# Nanobody edits at an interface with the ribonuclease VapC

## The starting interface

The starting design is a nanobody (VHH) that sits across helices and the C-terminal stretch of the ribonuclease VapC from an Actinomycetes bacterium. All structures here are predicted, and every change in binding is computed from them rather than measured.

Target sequence: MIIYCDSSVLLKRVLDEAGAAEFRSQFQGFIDGGTALATSALGELEVSRVCRRHFGDEGLEDARAALEDIAIMAVSDAILRNAADIPHRHLRSADAIHVASAFTLRADLVLTEDRQMRTACEELGLPVG

Starting design: QVQLQESGGGLVQPGGSLRLSCAASGLTFSEYFSSWYRQAPGKERELVATTSSSGSVTQYADSVKGRFTISRDNAKNTVSLQMNSLKPEDTAVYYCNLGGYVDGRLYFYWGQGTQVTVSS

Modelled complex:
């Protein structure tokens, strides 16, 4: 089983948000069960930028923690072209890159806390959690 | 040369059951996510159920959870939707959809649709 995580889900590993403790326990269950967890280089960038904004210069350590046990796939020219070709009228560029990456990986599930990303996955037939 | 052929629609009374089937040809079916959508007159098309390319994950619209079951058979290149406890609100055209990454590109294919009518 392969799960694609966007940055919103990965950030719940290191930010104190409502439901974070419950989420971290569930997420650890995936890791302990040997689930293949992945994101893209865009997801890594987004995590890193949020962690630096939130924690300052030491945010690098928080970003590393958020990305622990997560495979990071490249954002290739092919992914960018496929993201542009997704037949979804309202899909923003960052979300399109995440969706194209999930399809390229043949991820069984997308995990996201972003409502617009969830709606896009539903409209494109990607299972979303 | 890709073809999706839906079957199994029809008229049924409330509380009844139907099984929809979608047979795919002209592609490597196991590389695709398989989904059922529906569209009632005057409404937007909505996702009903989806299954990952391996079949390891299934997901349902809240309105059909517990009543509908999606299944896929990669050996027969089919995806099916078992619909139980049907309600008048389930009346719609049901569409098979495949989406996937093949040979460096994303492809999305739609069937022609099959009518399901639930009426007393």
């Amino acid at each position: 089983m392969i799960i694609y995580c966007d940055s919103s889900v990965l950030l719940k590993r290191v930010l104190d948000e409502a439901g974070a403790a419950e989420f971290r326990s569930q997420f650890q269950g995936f890791i302990d069960g040997g689930t293949a967890l992945a994101t893209s280089a865009l997801g890594e960038l987004e995590v890193s930028r949020v962690c630096r904004r939130h924690f300052g210069d030491e945010g690098l350590e928080d970003a590393r923690a958020a990305l622990e046990d997560i495979a990071i796939m490249a954002v290739s020219d092919a992914i960018l072209r496929n993201a542009a070709d997704i037949p979804h009228r309202h899909l923003r560029s960052a979300d399109a890159i995440h969706v194209a990456s999930a399809f390229t990986l043949r991820a069984d599930l997308v995990l996201t806390e972003d409502r617009q990303m969830r709606t896009a996955c539903e409209e494109l037939g990607l299972p979303v959690g | 040369q890709v073809q999706l052929q839906e079957s199994g629609g029809g008229l049924v009374q409330p509380g009844g059951s139907l099984r929809l089937s979608c047979a795919a040809s002209g592609l490597t079916f196991s590389e695709y996510f398989s989904s059922w959508y529906r569209q009632a007159p005057g409404k937007e098309r909505e996702l009903v159920a989806t299954t990952s390319s391996s079949g390891s994950v299934t997901q349902y619209a809240d309105s059909v959870k517990g009543r509908f079951t999606i299944s896929r058979d990669n050996a027969k290149n089919t995806v099916s939707l078992q619909m139980n406890s049907l309600k008048p609100e389930d009346t719609a055209v049901y569409y098979c959809n495949l989406g996937g990454y093949v040979d460096g590109r994303l492809y999305f294919y739609w069937g022609q649709g099959t009518q399901v009518t639930v009426s007393s």

Residues are numbered sequentially along each chain, without an antibody numbering scheme.

In the binder's CDR3, L106 and F108 rest against target F103 and nearby residues, backbone groups hydrogen bond to target N82 and R106, and R105 forms a salt bridge with target D85. In CDR1, E31 pairs with target R106, while F33 lies against target F103, A107, L126 and P127. In CDR2, S52, S54 and S56 hydrogen bond to target D108, and V57 contacts target D108 and P127. Binder Y37, T50 and Q59 hydrogen bond to the target's backbone between E122 and V128.

Each design is made from, and compared with, the best one so far, called the working design.

## CDR3 and the target's helices

G99F puts an aromatic ring on a CDR3 glycine that only grazes target F103. The edit is expected to hurt binding and is dropped. The new ring packs against target F103 and L124, but binder F108 loses its contact with F103, and binder Y37 its hydrogen bond to the backbone of target E122. The ring may be competing for a surface that is already occupied.

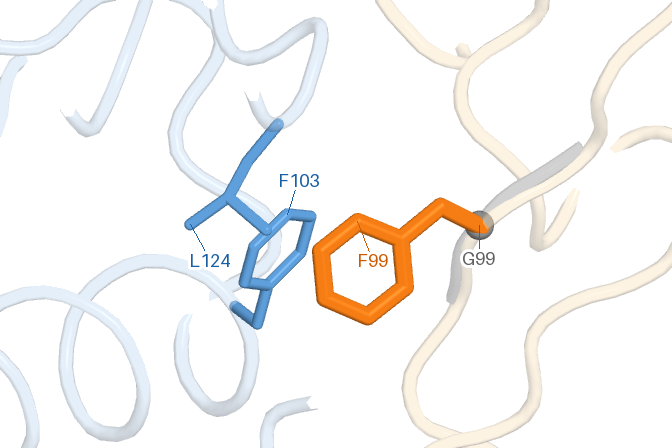
G99F beside target F103 and L124, with the old side chain in gray, the new one in orange and target residues in blue. Dashes in these pictures mark polar contacts in a single prediction; some don't hold up in repeat predictions, and the text doesn't count them.

Binder Y101 in CDR3 rests on target T104 and hydrogen bonds through its backbone to target R106. Enlarging it with Y101W is expected to hurt, so tyrosine stays. Tryptophan spreads over target A78, I79, N82, F103 and T104, but the bond to R106 disappears, as does that from binder Y37 to target E122. The wider packing probably does not repay the lost hydrogen bonds.

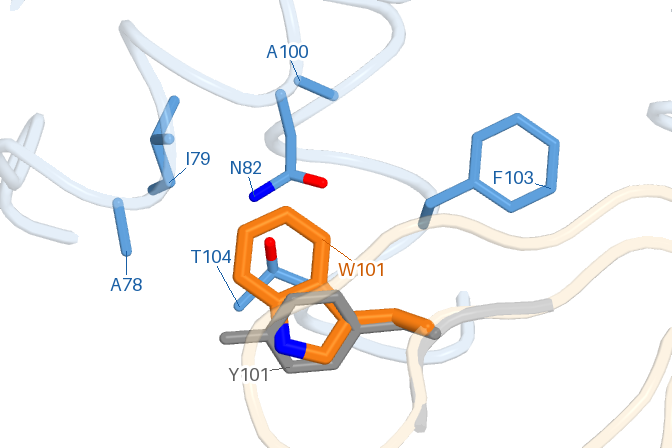
Y101W with target A78, I79, N82, A100, F103 and T104.

L106Y replaces a CDR3 leucine that lies against target N82, I86 and F103 and makes a backbone hydrogen bond to N82. This is expected to hurt greatly, and the starting design remains the working design. The variant has no reliably predicted pose, so its contacts cannot be read. A long, rigid ring with a polar tip may not fit the space that leucine fills.

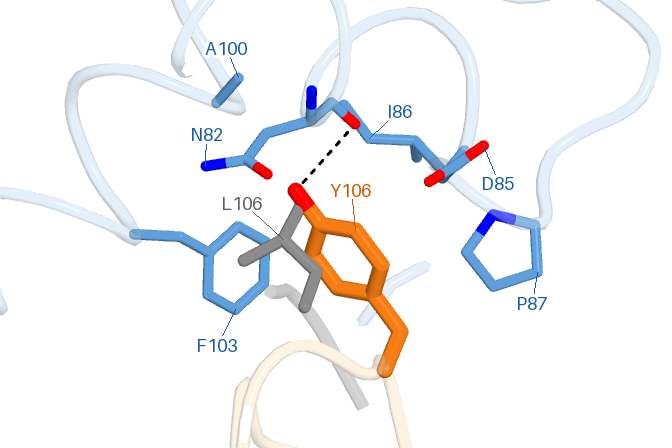
L106Y among target N82, D85, I86, P87, A100 and F103.

## Around target F103, R106 and D108

S56A removes the hydroxyl from one of the three CDR2 serines that hydrogen bond to target D108. The edit is expected to help and enters the working design. Alanine simply packs against D108, while binder S52 and S54 keep their bonds to it. The contacts do not explain the gain, although a third hydroxyl might cost more to remove from water than its hydrogen bond returns.

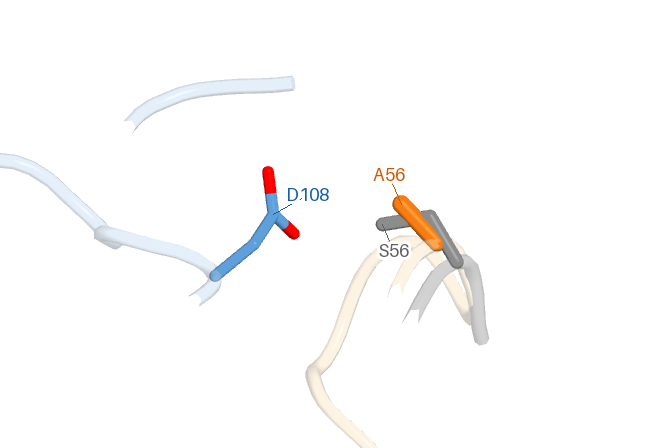
S56A next to target D108.

In CDR3, G100 makes only marginal contact with target F103, and G100K gives it a long, positively charged side chain. The change is expected to hurt severely and is not kept. No dependable placement on the target emerges. There may be no room for a side chain here, or the loop may need a backbone shape that only glycine adopts easily.

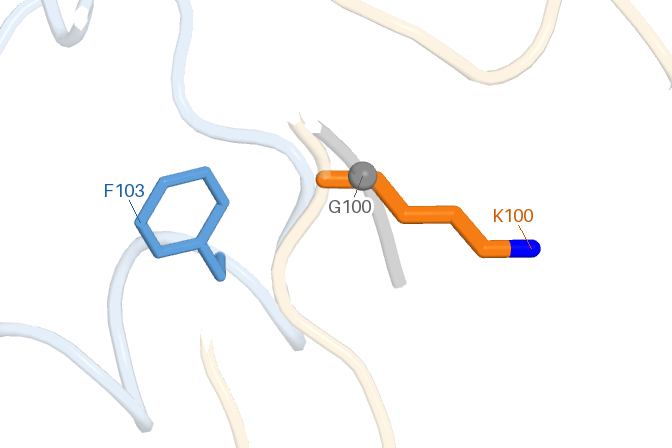
G100K laid onto the earlier design's pose, with target F103.

V57L adds one carbon to a CDR2 valine that touches target M1, D108 and P127 in the working design. It is expected to hurt greatly, and valine is retained. The complex can no longer be modelled with confidence. One reading is that the site suits the short, beta-branched shape of valine and cannot take a longer side chain, even a hydrophobic one.

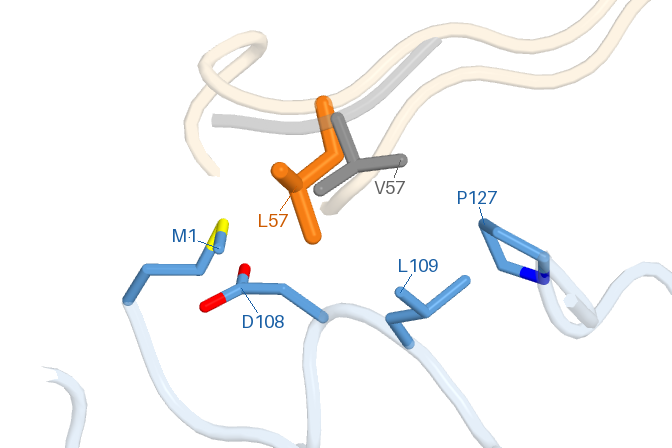
V57L laid onto the earlier design's pose, with target M1, D108, L109 and P127.

E31Y exchanges the CDR1 glutamate, which lies along target R106 and forms a salt bridge with it, for an uncharged ring. Predicted binding is about the same, and the edit is not adopted. Tyrosine still packs against R106 but has no salt bridge. Elsewhere, binder T50 gains packing with target G125, and binder Y37 loses its bond to target E122. Contact between the ring and the arginine may roughly replace the charge pair.

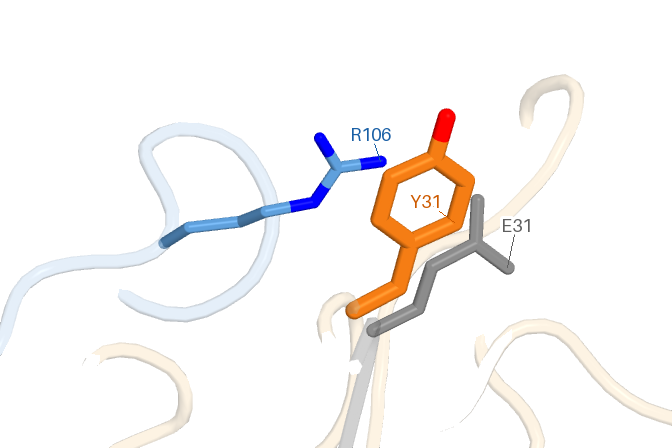
E31Y alongside target R106.

## CDR3 packing and the charged positions

Binder L106 now contacts target N82, I86, A100 and F103, and its backbone still bonds to N82. L106I keeps its volume but moves the branch closer to the backbone. This is expected to help, making the working design S56A+L106I. Isoleucine holds the hydrogen bond and all the packing except that with I86. Binder F33 meanwhile trades target A107 and P127 for L124 and G125, and binder V57 loses target P127. The beta-branched shape may fit better or steady the loop, though the contacts do not settle the cause.

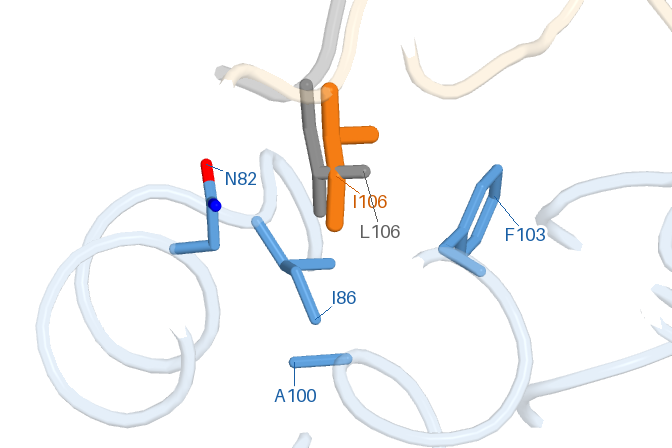
L106I with target N82, I86, A100 and F103.

F108L takes the aromatic ring from a CDR3 residue that spans target P87, F103 and L124. The edit is expected to hurt substantially and is discarded. Leucine reaches only P87, losing both F103 and L124. The broad, flat phenylalanine ring probably matters because it covers all three parts of this hydrophobic patch at once.

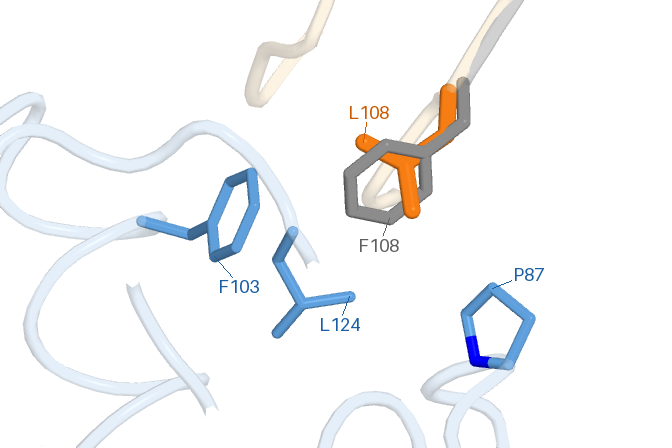
F108L facing target P87, F103 and L124.

E31D shortens the CDR1 acid that forms a salt bridge with target R106. Little difference in binding is expected, so glutamate stays. Aspartate makes the same salt bridge, presumably because the flexible arginine can adjust to a shorter partner.

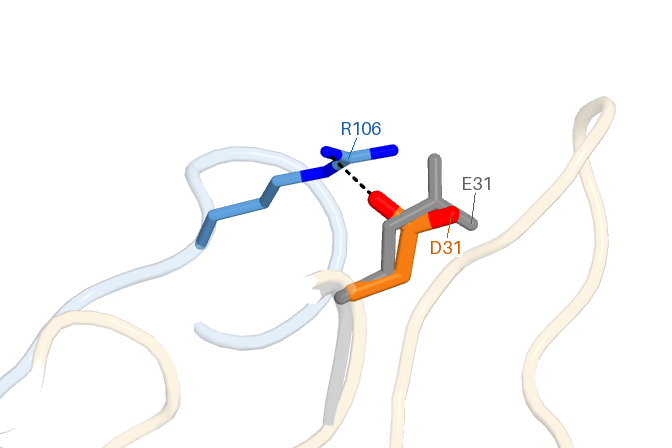
E31D beside target R106.

R105K exchanges one positive side chain for another in CDR3, where the arginine in the current model only brushes target N82. The edit is expected neither to help nor to hurt, and is left out. Lysine makes the same glancing contact. With so little engagement, the form of the charged group probably matters little.

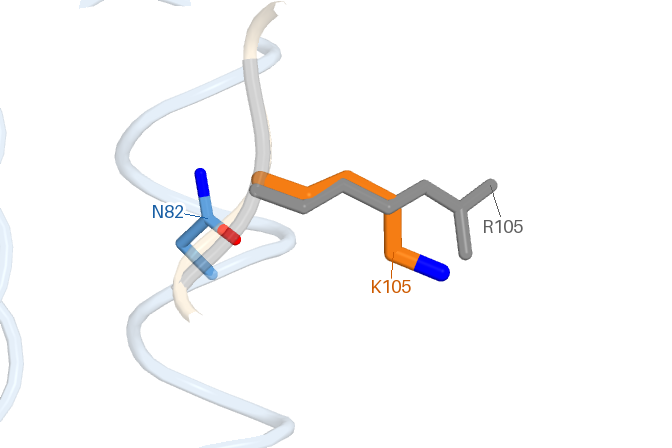
R105K near target N82.

## The target's C-terminal stretch and its neighbours

F33R puts a charged side chain in place of the CDR1 ring that packs against target F103, L124, G125 and L126. It is expected to help, and the working design becomes F33R+S56A+L106I. Arginine keeps only the packing with G125, but adds hydrogen bonds to the backbone of target L124 and G125. Binder V57 also regains target P127. A target helix ends at L124, and such ends typically leave backbone carbonyls available, so a hydrogen bond donor may suit this spot better than a hydrophobic ring.

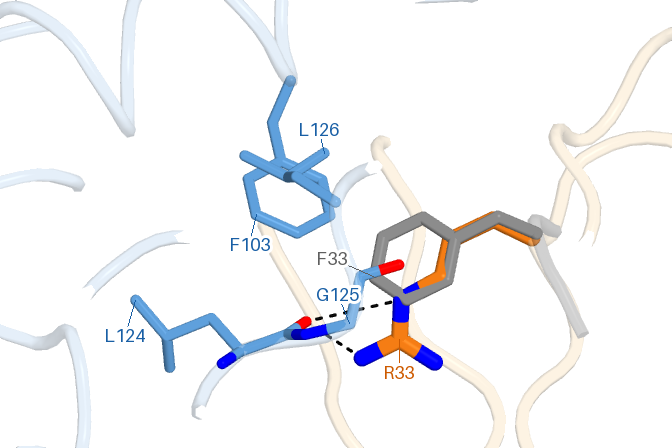
F33R with target F103, L124, G125 and L126.

G100N places a small, neutral amide on the CDR3 glycine that skims target F103. This is expected to hurt greatly, and glycine remains. The loss comes despite a new hydrogen bond from asparagine to target R106 and extra packing by binder R33 and T50, so the contacts do not account for it. Since lysine also fares badly here, a need for glycine's small size or backbone freedom is more plausible than a problem of charge.

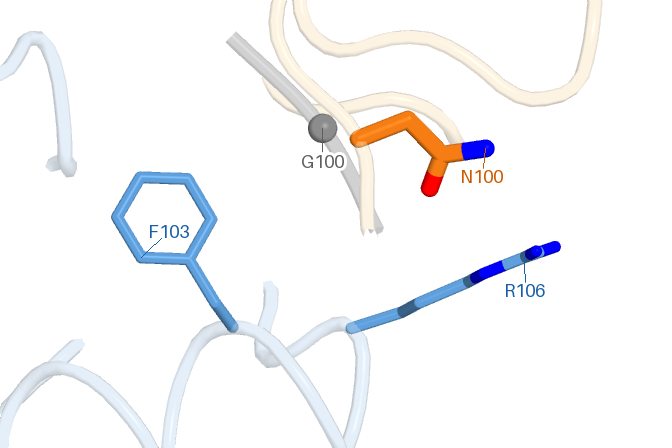
G100N with target F103 and R106.

Binder V57 now sits among target M1, D108, L109 and P127, and V57K brings a positive charge to this CDR2 position. The edit is expected to hurt severely and is rejected. The predicted pose is too uncertain to show any pairing with the acidic D108. Lysine and leucine are both longer than valine and lack its beta branch, which again suggests a site that selects by shape.

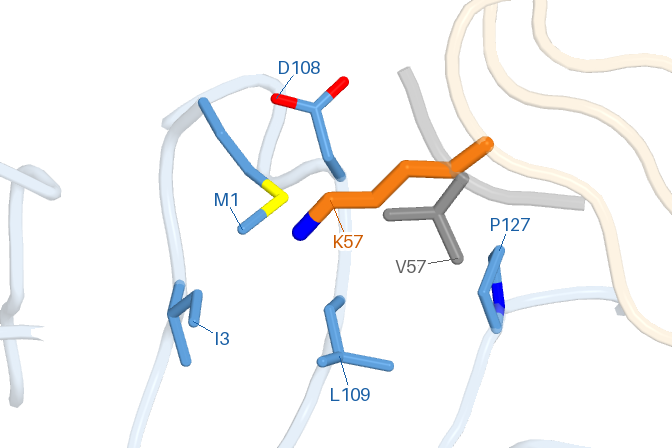
V57K laid onto the earlier design's pose, with target M1, I3, D108, L109 and P127.

## CDR1 and the middle of CDR3

E31D is made again, now with R33 in the same binder loop and with the glutamate still paired to target R106. Predicted binding is essentially unchanged, and the working design stands. Aspartate keeps the salt bridge and also packs against R106, while binder R105 loses a salt bridge that it makes with target D85 in the working design. Either acid appears to serve.

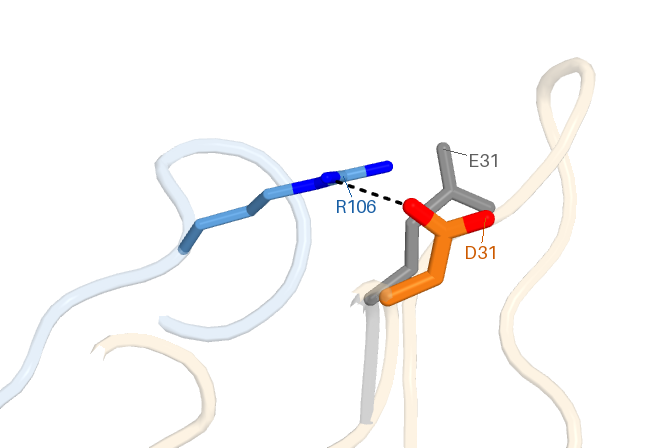
E31D and target R106 in close-up.

V102G strips the side chain from a CDR3 residue that has no consistent contact with the target. The edit is expected to be neutral and is not carried forward. Glycine has no lasting contact either. Binder E31, L47 and T50 gain some packing while Y37 and Y101 lose some, and the valine itself seems to contribute little to the interface.

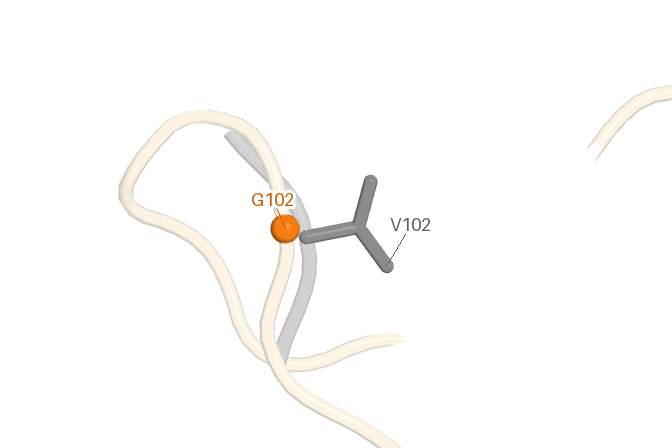
V102G, with no target residue close enough to be drawn.

G104Y adds a large ring to the CDR3 glycine whose backbone hydrogen bonds to target N82. No appreciable effect is expected, and the working design keeps glycine. The backbone bond survives, and the ring finds no partner on the target. Binder E31 gains packing with target R106, and binder R105 loses its salt bridge to target D85. This position probably acts through its main chain, leaving room for a side chain.

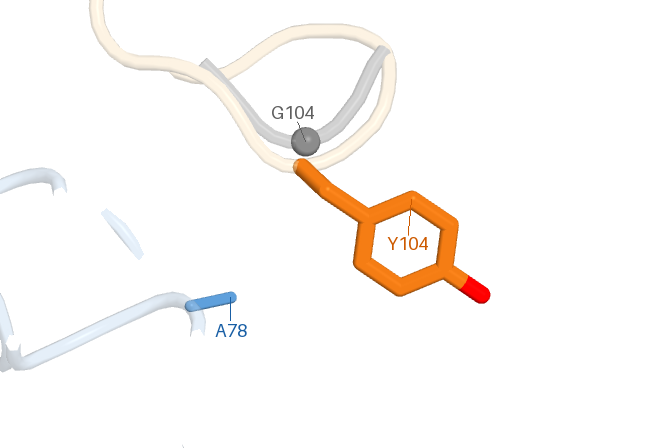
G104Y near target A78.

## The whole interface

The best design overall is F33R+S56A+L106I. Together these edits are expected to help greatly relative to the starting design, and the interface is predicted with confidence.

Final design: QVQLQESGGGLVQPGGSLRLSCAASGLTFSEYRSSWYRQAPGKERELVATTSSSGAVTQYADSVKGRFTISRDNAKNTVSLQMNSLKPEDTAVYYCNLGGYVDGRIYFYWGQGTQVTVSS

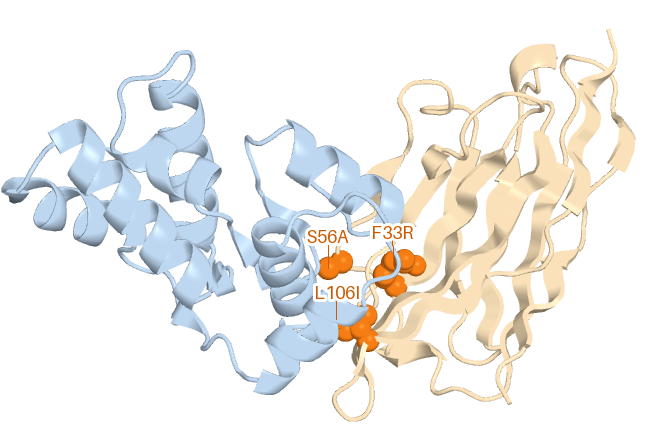
The final complex, with the target in pale blue, the binder in pale orange and the side chains that differ from the start as orange spheres.

Around target F103, the predictions favor closely fitted hydrophobic side chains from CDR3. Binder position 108 does best with phenylalanine spanning target P87, F103 and L124, position 106 prefers isoleucine to leucine, and position 101 prefers tyrosine to tryptophan. Glycine is favored at binder positions 99 and especially 100. The loop's backbone supplies hydrogen bonds to target N82 and R106.

Along the target's C-terminal stretch, they favor hydrogen bonds to the backbone, made by arginine at binder position 33 alongside the unedited Y37, T50 and Q59. Near target D108, the preferred arrangement has binder S52 and S54 as hydrogen bond donors, alanine at 56 and a compact valine at 57. Binder positions 31, 102, 104 and 105 tolerate the edits tried, without predicted gain.

The predictions argue against longer side chains at binder position 57, added side chains at 99 and 100, larger rings at 101, tyrosine at 106 and loss of the ring at 108. Extra contacts alone are a poor guide on this surface, where predicted binding appears to depend more on how well each side chain fits its site.